Student: The target is an HPt domain-containing protein from Bacteroidia: MAYTDLNYLRNVTGGESEIIREMIELFISQIPEFSENMNNFLAEKKFLELGKEAHKAKSSVLVVGMEQLAKDLKTLQLLTLDGKGEETYADYVKEFDKQCNAAVDELKLELEKL

The starting antibody Fv, numbered sequentially along each chain, is: VH: EVQLVQSGAEVKKPGASVKVSCKASGYAITLFNMYWVRQAPGQGLEWIGEINPADGDTNFNEKFKSRATLTVDTSTSTAYLELSSLRSEDTAVYYCARGPNMRYWGQGTLVTVSS VL: DIQMTQSPSSLSASVGDRVTITCKASQNVKDKLAWFQQKPGKAPKGLIRSATKLNSGVPSRFSGSGSGTDFTLTISSLQPEDFATYYCQQNRSSPWTFGQGTKVEIK

Here is the predicted structure of the unmutated complex.
């Protein structure tokens, strides 16, 4: 099952392959940083920082059509602001890593087609 | 073709403000961050800050944070830098640059601050 | 802040020469390194992203190498239009910082 959906990106770019490539490369370059930061913030119990990182990541995953993951990242952000649901934070971060690693693999193949 | 076209040169007195515009064409302005960089005469490049045009989120070089304001008008595809409380050391060419990696730059706007 | 140090500060070379410019980061920036060319009176132009990836439309005589803290821009056969100042920039950690520049003059 596909983790990403490029229909939005193709529509807003008018199908311009260079711009699509720039967006995909940006996503691929950002995911390792988001993952490293989220896992470090979680381990250090820096939960407000974790929420800020989730907010940044939400924008990136939305561009490549990961709508449900974007909703999950918004939920994590709101939980950290309220100081609630701390026991669930690790699961959110683990799921982010899983889906984004799969998305990166998908998008690398899409780059070859451009 | 991606193009960034900036407003014309400005001459200002110390203590005034300046607002530089940067009109984007060839792509939807909401897709990439817009960066602002300046270059004083004979000097290197200095990052001022950036804005995410989709949500207005900003990130500043601490040096400019208290005096710089970044905005975007998506209906006109135009980004703005406003720098207040100008000093003579703010004399520079001000550039906008599009992410990622500041690949595309505006032509620059010379701001001269003199009494 | 991550400091970016370029070497040399300036150089003179002949058309056809191989030119090498180095850039050293004060901290590990992974591959988050870009190279820019600026001709007198003009805006900078992005040459290389992610340390080694050539931007579209940039001549193949330009190449980048390195990762971590040590990076190199190479011009394999210098052309008259390559007279310019070259900057590296890290985009791993805010504030995004530039090297001081390397001025390339053609003899």
């Amino acid at each position: 099952m596909a983790y990403t959906d490029l229909n939005y990106l193709r529509n807003v770019t008018g199908g311009e392959s260079e711009i699509i490539r720039e967006m995909i490369e940006l996503f691929i370059s950002q995911i390792p940083e988001f993952s490293e930061n989220m896992n470090n913030f979680l381990a250090e119990k820096k939960f407000l920082e974790l929420g800020k990182e989730a907010h940044k990541a939400k924008s990136s995953v939305l561009v490549v059509g990961m709508e449900q993951l974007a909703k999950d990242l918004k939920t994590l952000q709101l939980l950290t602001l309220d100081g609630k649901g701390e026991e669930t934070y690790a699961d959110y971060v683990k799921e982010f890593d899983k889906q984004c690693n799969a998305a990166v693999d998908e998008l690398k193949l899409e780059l070859e087609k451009l | 073709e991606v193009q960034l076209v900036q407003s014309g040169a400005e001459v200002k007195k110390p203590g005034a403000s300046v607002k530089v515009s940067c009109k984007a064409s060839g792509y939807a302005i909401t897709l990439f961050n817009m960066y602002w960089v300046r270059q004083a005469p004979g000097q290197g490049l200095e990052w001022i800050g950036e804005i995410n045009p989709a949500d207005g989120d900003t990130n500043f070089n601490e040096k400019f944070k208290s005096r710089a304001t970044l905005t975007v008008d998506t209906s006109t595809s135009t980004a703005y830098l406003e720098l207040s409380s100008l000093r003579s050391e703010d004399t520079a060419v001000y550039y906008c640059a599009r992410g990622p990696n500041m690949r595309y730059w505006g032509q620059g706007t010379l701001v001269t601050v003199s009494s | 802040d991550i400091q970016m140090t370029q070497s040399p500060s300036s150089l003179s070379a002949s058309v056809g020469d191989r030119v090498t410019i180095t850039c050293k980061a004060s901290q590990n920036v992974k591959d988050k390194l870009a190279w820019f060319q600026q001709k007198p009176g003009k805006a900078p132009k992005g040459l290389i992203r992610s340390a080694t990836k050539l931007n579209s439309g940039v001549p193949s005589r330009f190449s980048g190498s390195g990762s971590g803290t040590d990076f190199t821009l190479t011009i394999s056969s210098l052309q008259p239009e390559d007279f310019a100042t070259y900057y590296c920039q890290q985009n791993r950690s805010s504030p995004w910082t530039f090297g001081q520049g390397t001025k390339v003059e053609i003899k």

Tutor: Every structure and every effect on binding here is computed from a prediction of the interface, not measured.

Student: What happens with VH F32P and VL R92S?

Tutor: Predicted affinity falls sharply. In the parent, VH F32 rests against target I19, E22 and M23, while VL R92 in CDR-L3 forms salt bridges with target E33 and E36. The variant has no reliable pose. Losing the aromatic ring, the positive charge or both could be responsible.

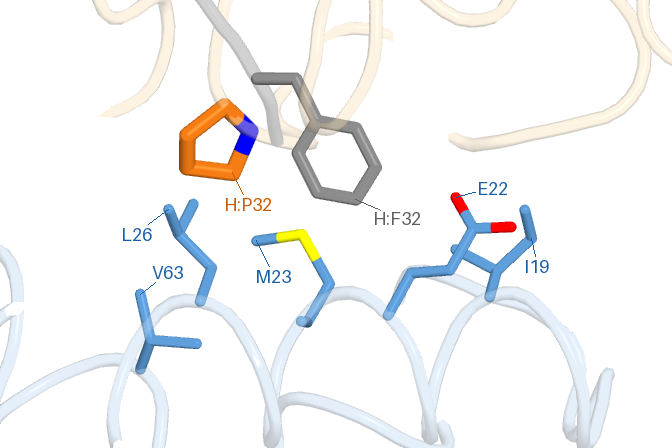
VH F32P beside target I19, E22, M23 and L26, with the old side chain gray, the new one orange and target residues blue. In every panel, a dashed line is a polar contact in that particular model; the discussion ignores those that don't recur across predictions.

Student: What about VH D55A, in CDR-H2?

Tutor: Predicted affinity is essentially unchanged, so the parent stays. The aspartate only grazes target H55 and S59, and alanine makes no lasting contact, although VH L31 now settles against target M23. The acidic group seems to contribute little.

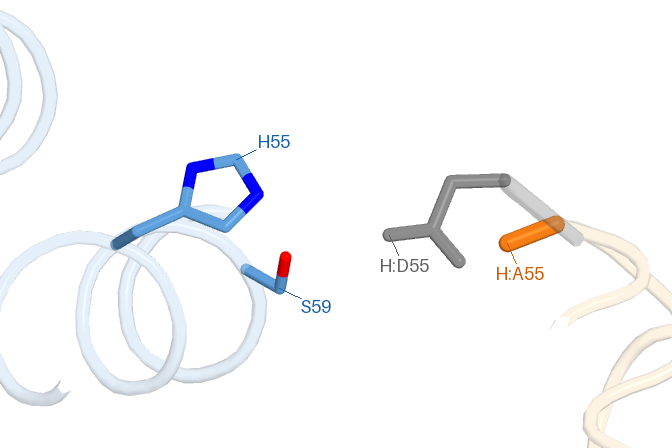
VH D55A with target H55 and S59.

Student: How do VH L31R and VL K32Y fare together?

Tutor: The pair is computed to be strongly unfavorable. VH L31 lightly touches target V12, T13, I19 and M23, a largely nonpolar patch that may not suit a charged arginine. VL K32 hydrogen-bonds to the backbone of target S29 and lies against target E33, a role tyrosine may fill poorly. With no dependable pose for the variant, both explanations remain inferences.

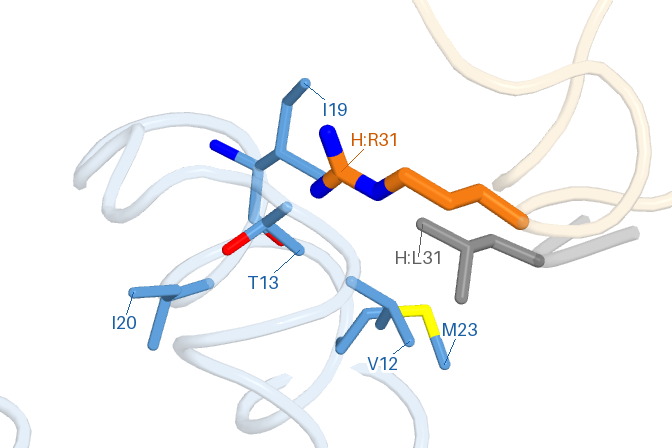
VH L31R laid onto the parent's pose, near target V12, T13, I19 and M23.

Student: And VH Y27I by itself?

Tutor: Predicted affinity falls steeply. This CDR-H1 tyrosine only brushes target I19, and the variant cannot be placed with confidence, so the contacts do not explain the drop. The ring may help support the loop's shape.

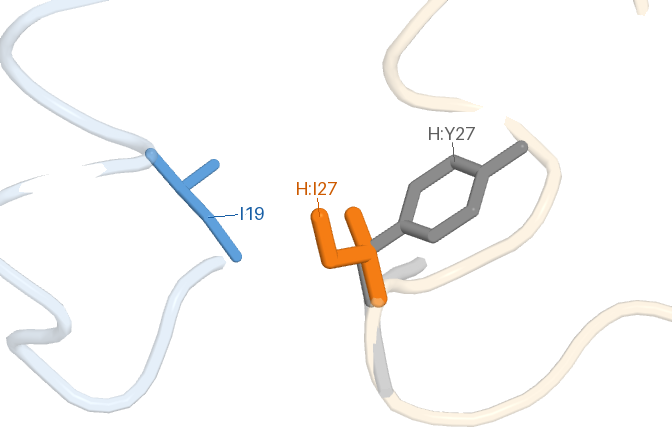
VH Y27I overlaid on the parent's pose, with target I19.

Student: What comes of VH G26A with VH P100M?

Tutor: A large fall in predicted affinity. VH G26 skims target I19, and VH P100 in CDR-H3 skims target E22 and L26; where their replacements sit is uncertain. Glycine permits unusual backbone angles and proline restricts the backbone, so either edit could disturb a loop.

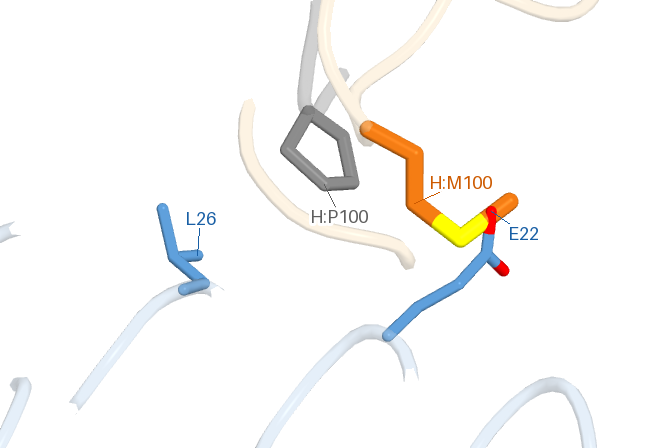
VH P100M laid onto the parent's pose, beside target E22 and L26.

Student: What does VH R103D do?

Tutor: It is computed to be highly unfavorable. The CDR-H3 arginine forms salt bridges with target E18 and E22, and no clear pose emerges after the edit. Aspartate would put a negative charge near those glutamates, probably replacing attraction with repulsion.

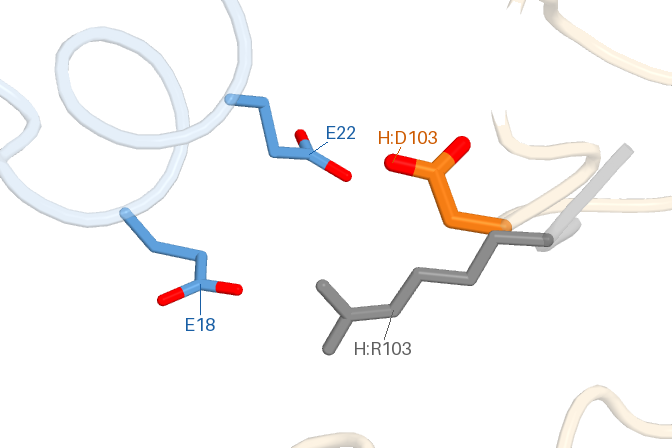
VH R103D superimposed on the parent's pose, with target E18 and E22.

Student: And VH R103T combined with VH Y27F?

Tutor: Predicted affinity falls far below the parent's, and the binding mode is unresolved. Threonine is short and neutral, so it cannot reproduce the salt bridges to target E18 and E22. Phenylalanine keeps the ring that sits near target I19 but lacks the hydroxyl. The lost charge is a plausible cause, though the trial does not separate the edits.

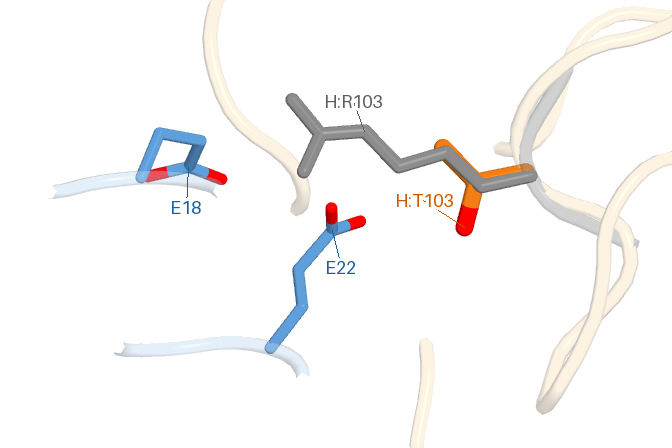
VH R103T laid onto the parent's pose, near target E18 and E22.

Student: How about VH F32M and VL K32Y?

Tutor: Together they are computed to be very unfavorable. Methionine is hydrophobic, but its flexible chain may not match a flat ring against target I19, E22 and M23. The VL edit also removes the lysine that hydrogen-bonds to target S29. The variant yields no trustworthy contacts, and either edit could be at fault.

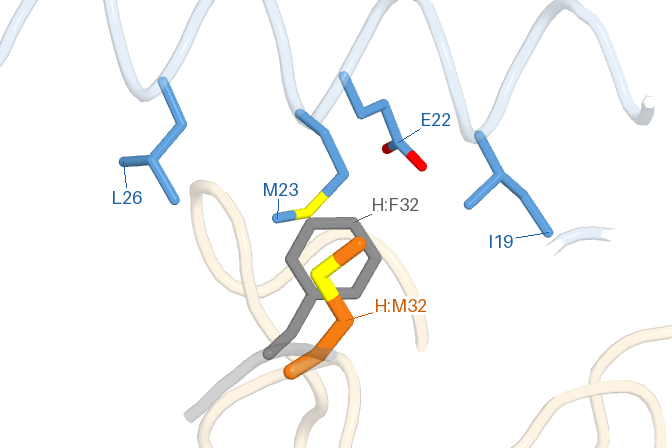
VH F32M overlaid on the parent's pose, among target I19, E22, M23 and L26.

Student: What is the result of VH Y27N with VL K30A?

Tutor: Predicted affinity falls heavily, with no settled pose. VL K30 in CDR-L1 makes salt bridges with target E33 and E36, which alanine cannot do. VH Y27N removes the ring near target I19, as VH Y27I does, so the loss cannot simply be assigned to the lysine.

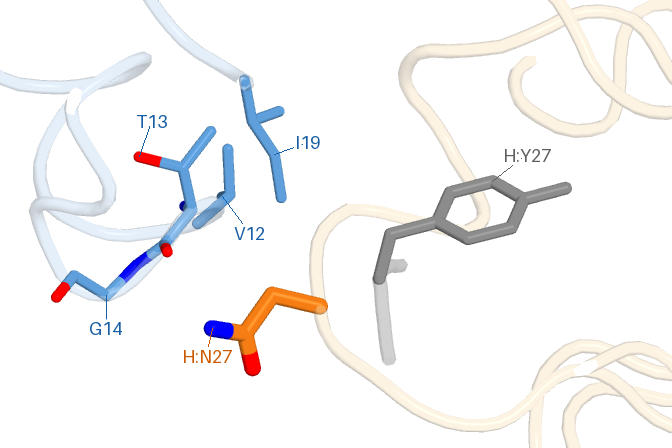
VH Y27N with target V12, T13, G14 and I19.

Student: And VL K30R alone?

Tutor: Predicted affinity rises, and this variant becomes the parent. Arginine keeps the salt bridges to target E33 and E36, adds a hydrogen bond to the backbone of target P32, and lies against both P32 and E33. Its longer reach and broad guanidinium group probably let it cover more of the helix while keeping the charge. Elsewhere, VH L31 gains packing against target T13 and M23, and VL K32 against target S29.

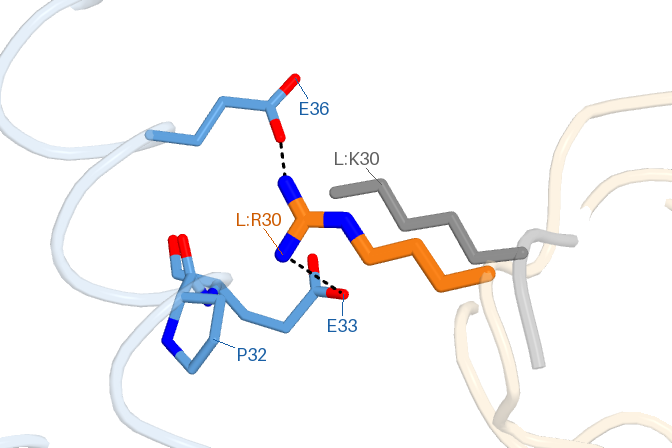
VL K30R beside target P32, E33 and E36.

Student: With VL K30R carried forward, what does VH R98L do?

Tutor: That edit is computed to be strongly unfavorable. VH R98 in CDR-H3 forms a salt bridge with target E22, and the leucine variant finds no convincing placement. VH R103 also pairs with that glutamate in the parent, but apparently cannot compensate for a shorter, uncharged residue at VH 98.

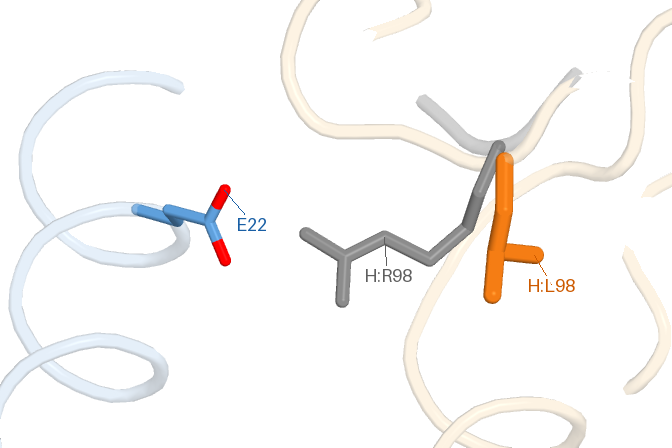
VH R98L laid onto the parent's pose, with target E22.

Student: What about VL K32S and VL R49Y?

Tutor: They bring a steep fall in predicted affinity. VL K32 hydrogen-bonds to and rests on target S29, while VL R49, a framework residue, makes a salt bridge with target E25. The new contacts are uncertain, but serine may be too short to reach, and both edits remove positive charge opposite an acidic surface.

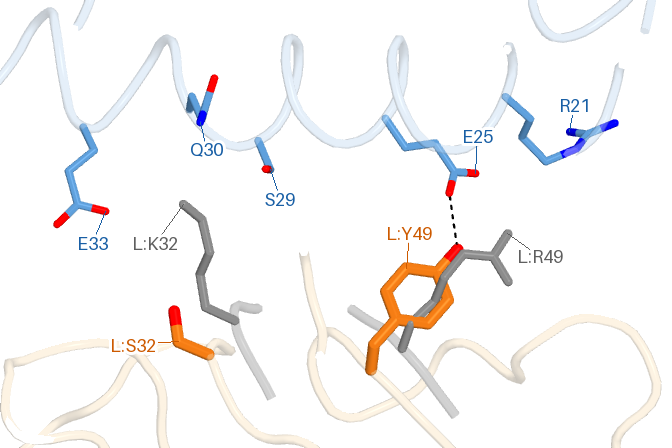
VL K32S and VL R49Y with target R21, E25, S29, Q30 and E33.

Student: How does VH R98F fare with VH Y104G?

Tutor: Predicted affinity falls a long way, and no reliable complex emerges. Phenylalanine, like leucine, cannot form the salt bridge to target E22. VH Y104 has only marginal contact with that glutamate, but a glycine there could also loosen CDR-H3.

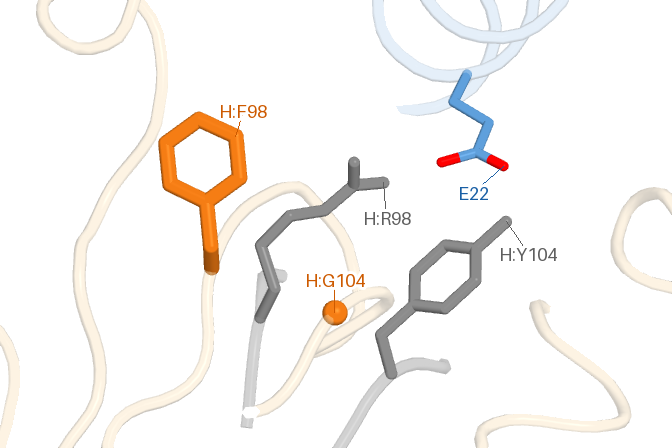
VH R98F and VH Y104G beside target E22.

Student: And VH Y104L with VL R92E?

Tutor: This combination is computed to be highly unfavorable. VL R92 lies against target E33 and pairs its charge with E33 and E36, so a glutamate would probably be repelled. The variant's pose is undetermined, and losing the VH Y104 ring near target E22 may also contribute.

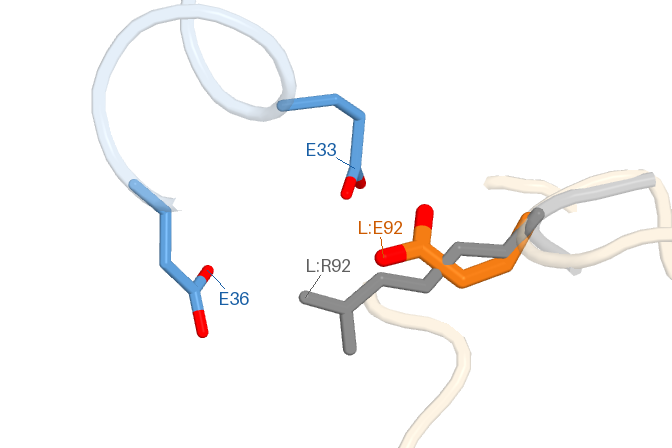
VL R92E superimposed on the parent's pose, with target E33 and E36.

Student: What follows from VH F32K and VL K32H?

Tutor: Predicted affinity falls sharply. Lysine might seem suited to target E22, but the phenylalanine it replaces also covers the nonpolar target residues I19 and M23. In VL, histidine is shorter than lysine and mostly neutral, so it may miss the backbone of target S29. Without a credible pose, neither idea can be confirmed.

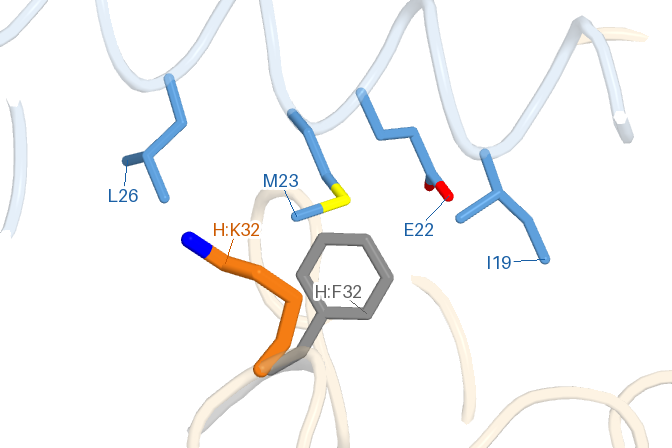
VH F32K laid onto the parent's pose, near target I19, E22, M23 and L26.

Student: What about VH A28P and VL W96H?

Tutor: The pair is computed to be favorable, and both edits are kept. Alanine at VH 28 only grazes target V12, whereas proline packs against it and may also stiffen CDR-H1. VH L31 gains contact with target L9 while losing its packing against T13, and VH F32 and VH P100 both settle onto target L26. Neither tryptophan nor histidine at VL 96 touches the target steadily, but an indirect effect is possible, so proline cannot take sole credit.

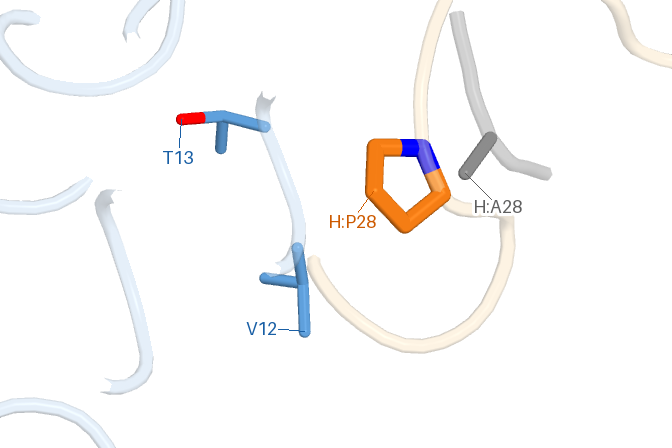
VH A28P with target V12 and T13.

Student: Which design is best overall?

Tutor: The one carrying VH A28P, VL K30R and VL W96H. Its predicted affinity is far above that of the starting design, and its interface is modelled with confidence. Its sequence is: VH: EVQLVQSGAEVKKPGASVKVSCKASGYPITLFNMYWVRQAPGQGLEWIGEINPADGDTNFNEKFKSRATLTVDTSTSTAYLELSSLRSEDTAVYYCARGPNMRYWGQGTLVTVSS VL: DIQMTQSPSSLSASVGDRVTITCKASQNVRDKLAWFQQKPGKAPKGLIRSATKLNSGVPSRFSGSGSGTDFTLTISSLQPEDFATYYCQQNRSSPHTFGQGTKVEIK

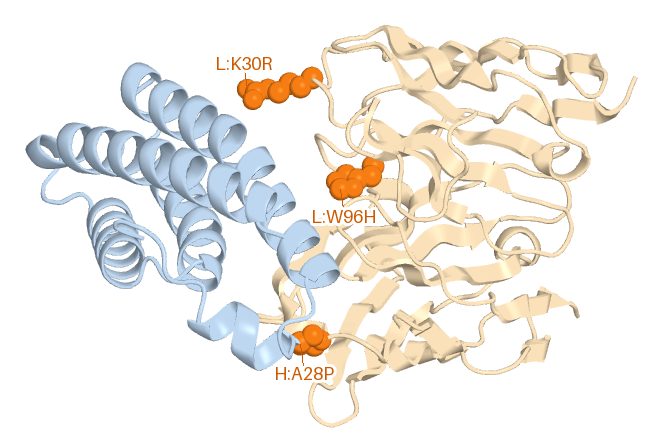
The whole final complex, with the target pale blue, the binder pale orange and the side chains changed by VH A28P, VL K30R and VL W96H as orange spheres.

Student: What does this target want from a binder?

Tutor: The predictions favor long, positively charged side chains along its acidic helical surface. VH R98 pairs with target E22, VH R103 with target E18 and E22, and VL R49 with target E25. VL R30 and VL R92 share target E33 and E36, with arginine preferred over lysine at VL 30, while VL K32 reaches the backbone of target S29.

They also favor nonpolar side chains over the neighboring hydrophobic patch: VH P28 on target V12, VH L31 on target L9, V12 and M23, the VH F32 ring on target I19, M23 and L26, and VH P100 on target L26.

The clearest things to avoid, because single edits isolate them, are reversing the charge at VH 103, replacing VH R98 with leucine, and exchanging VH Y27 for isoleucine despite its slight contact. Paired edits also argue, less directly, against putting charges on the hydrophobic patch or removing the basic VL residues that face the target.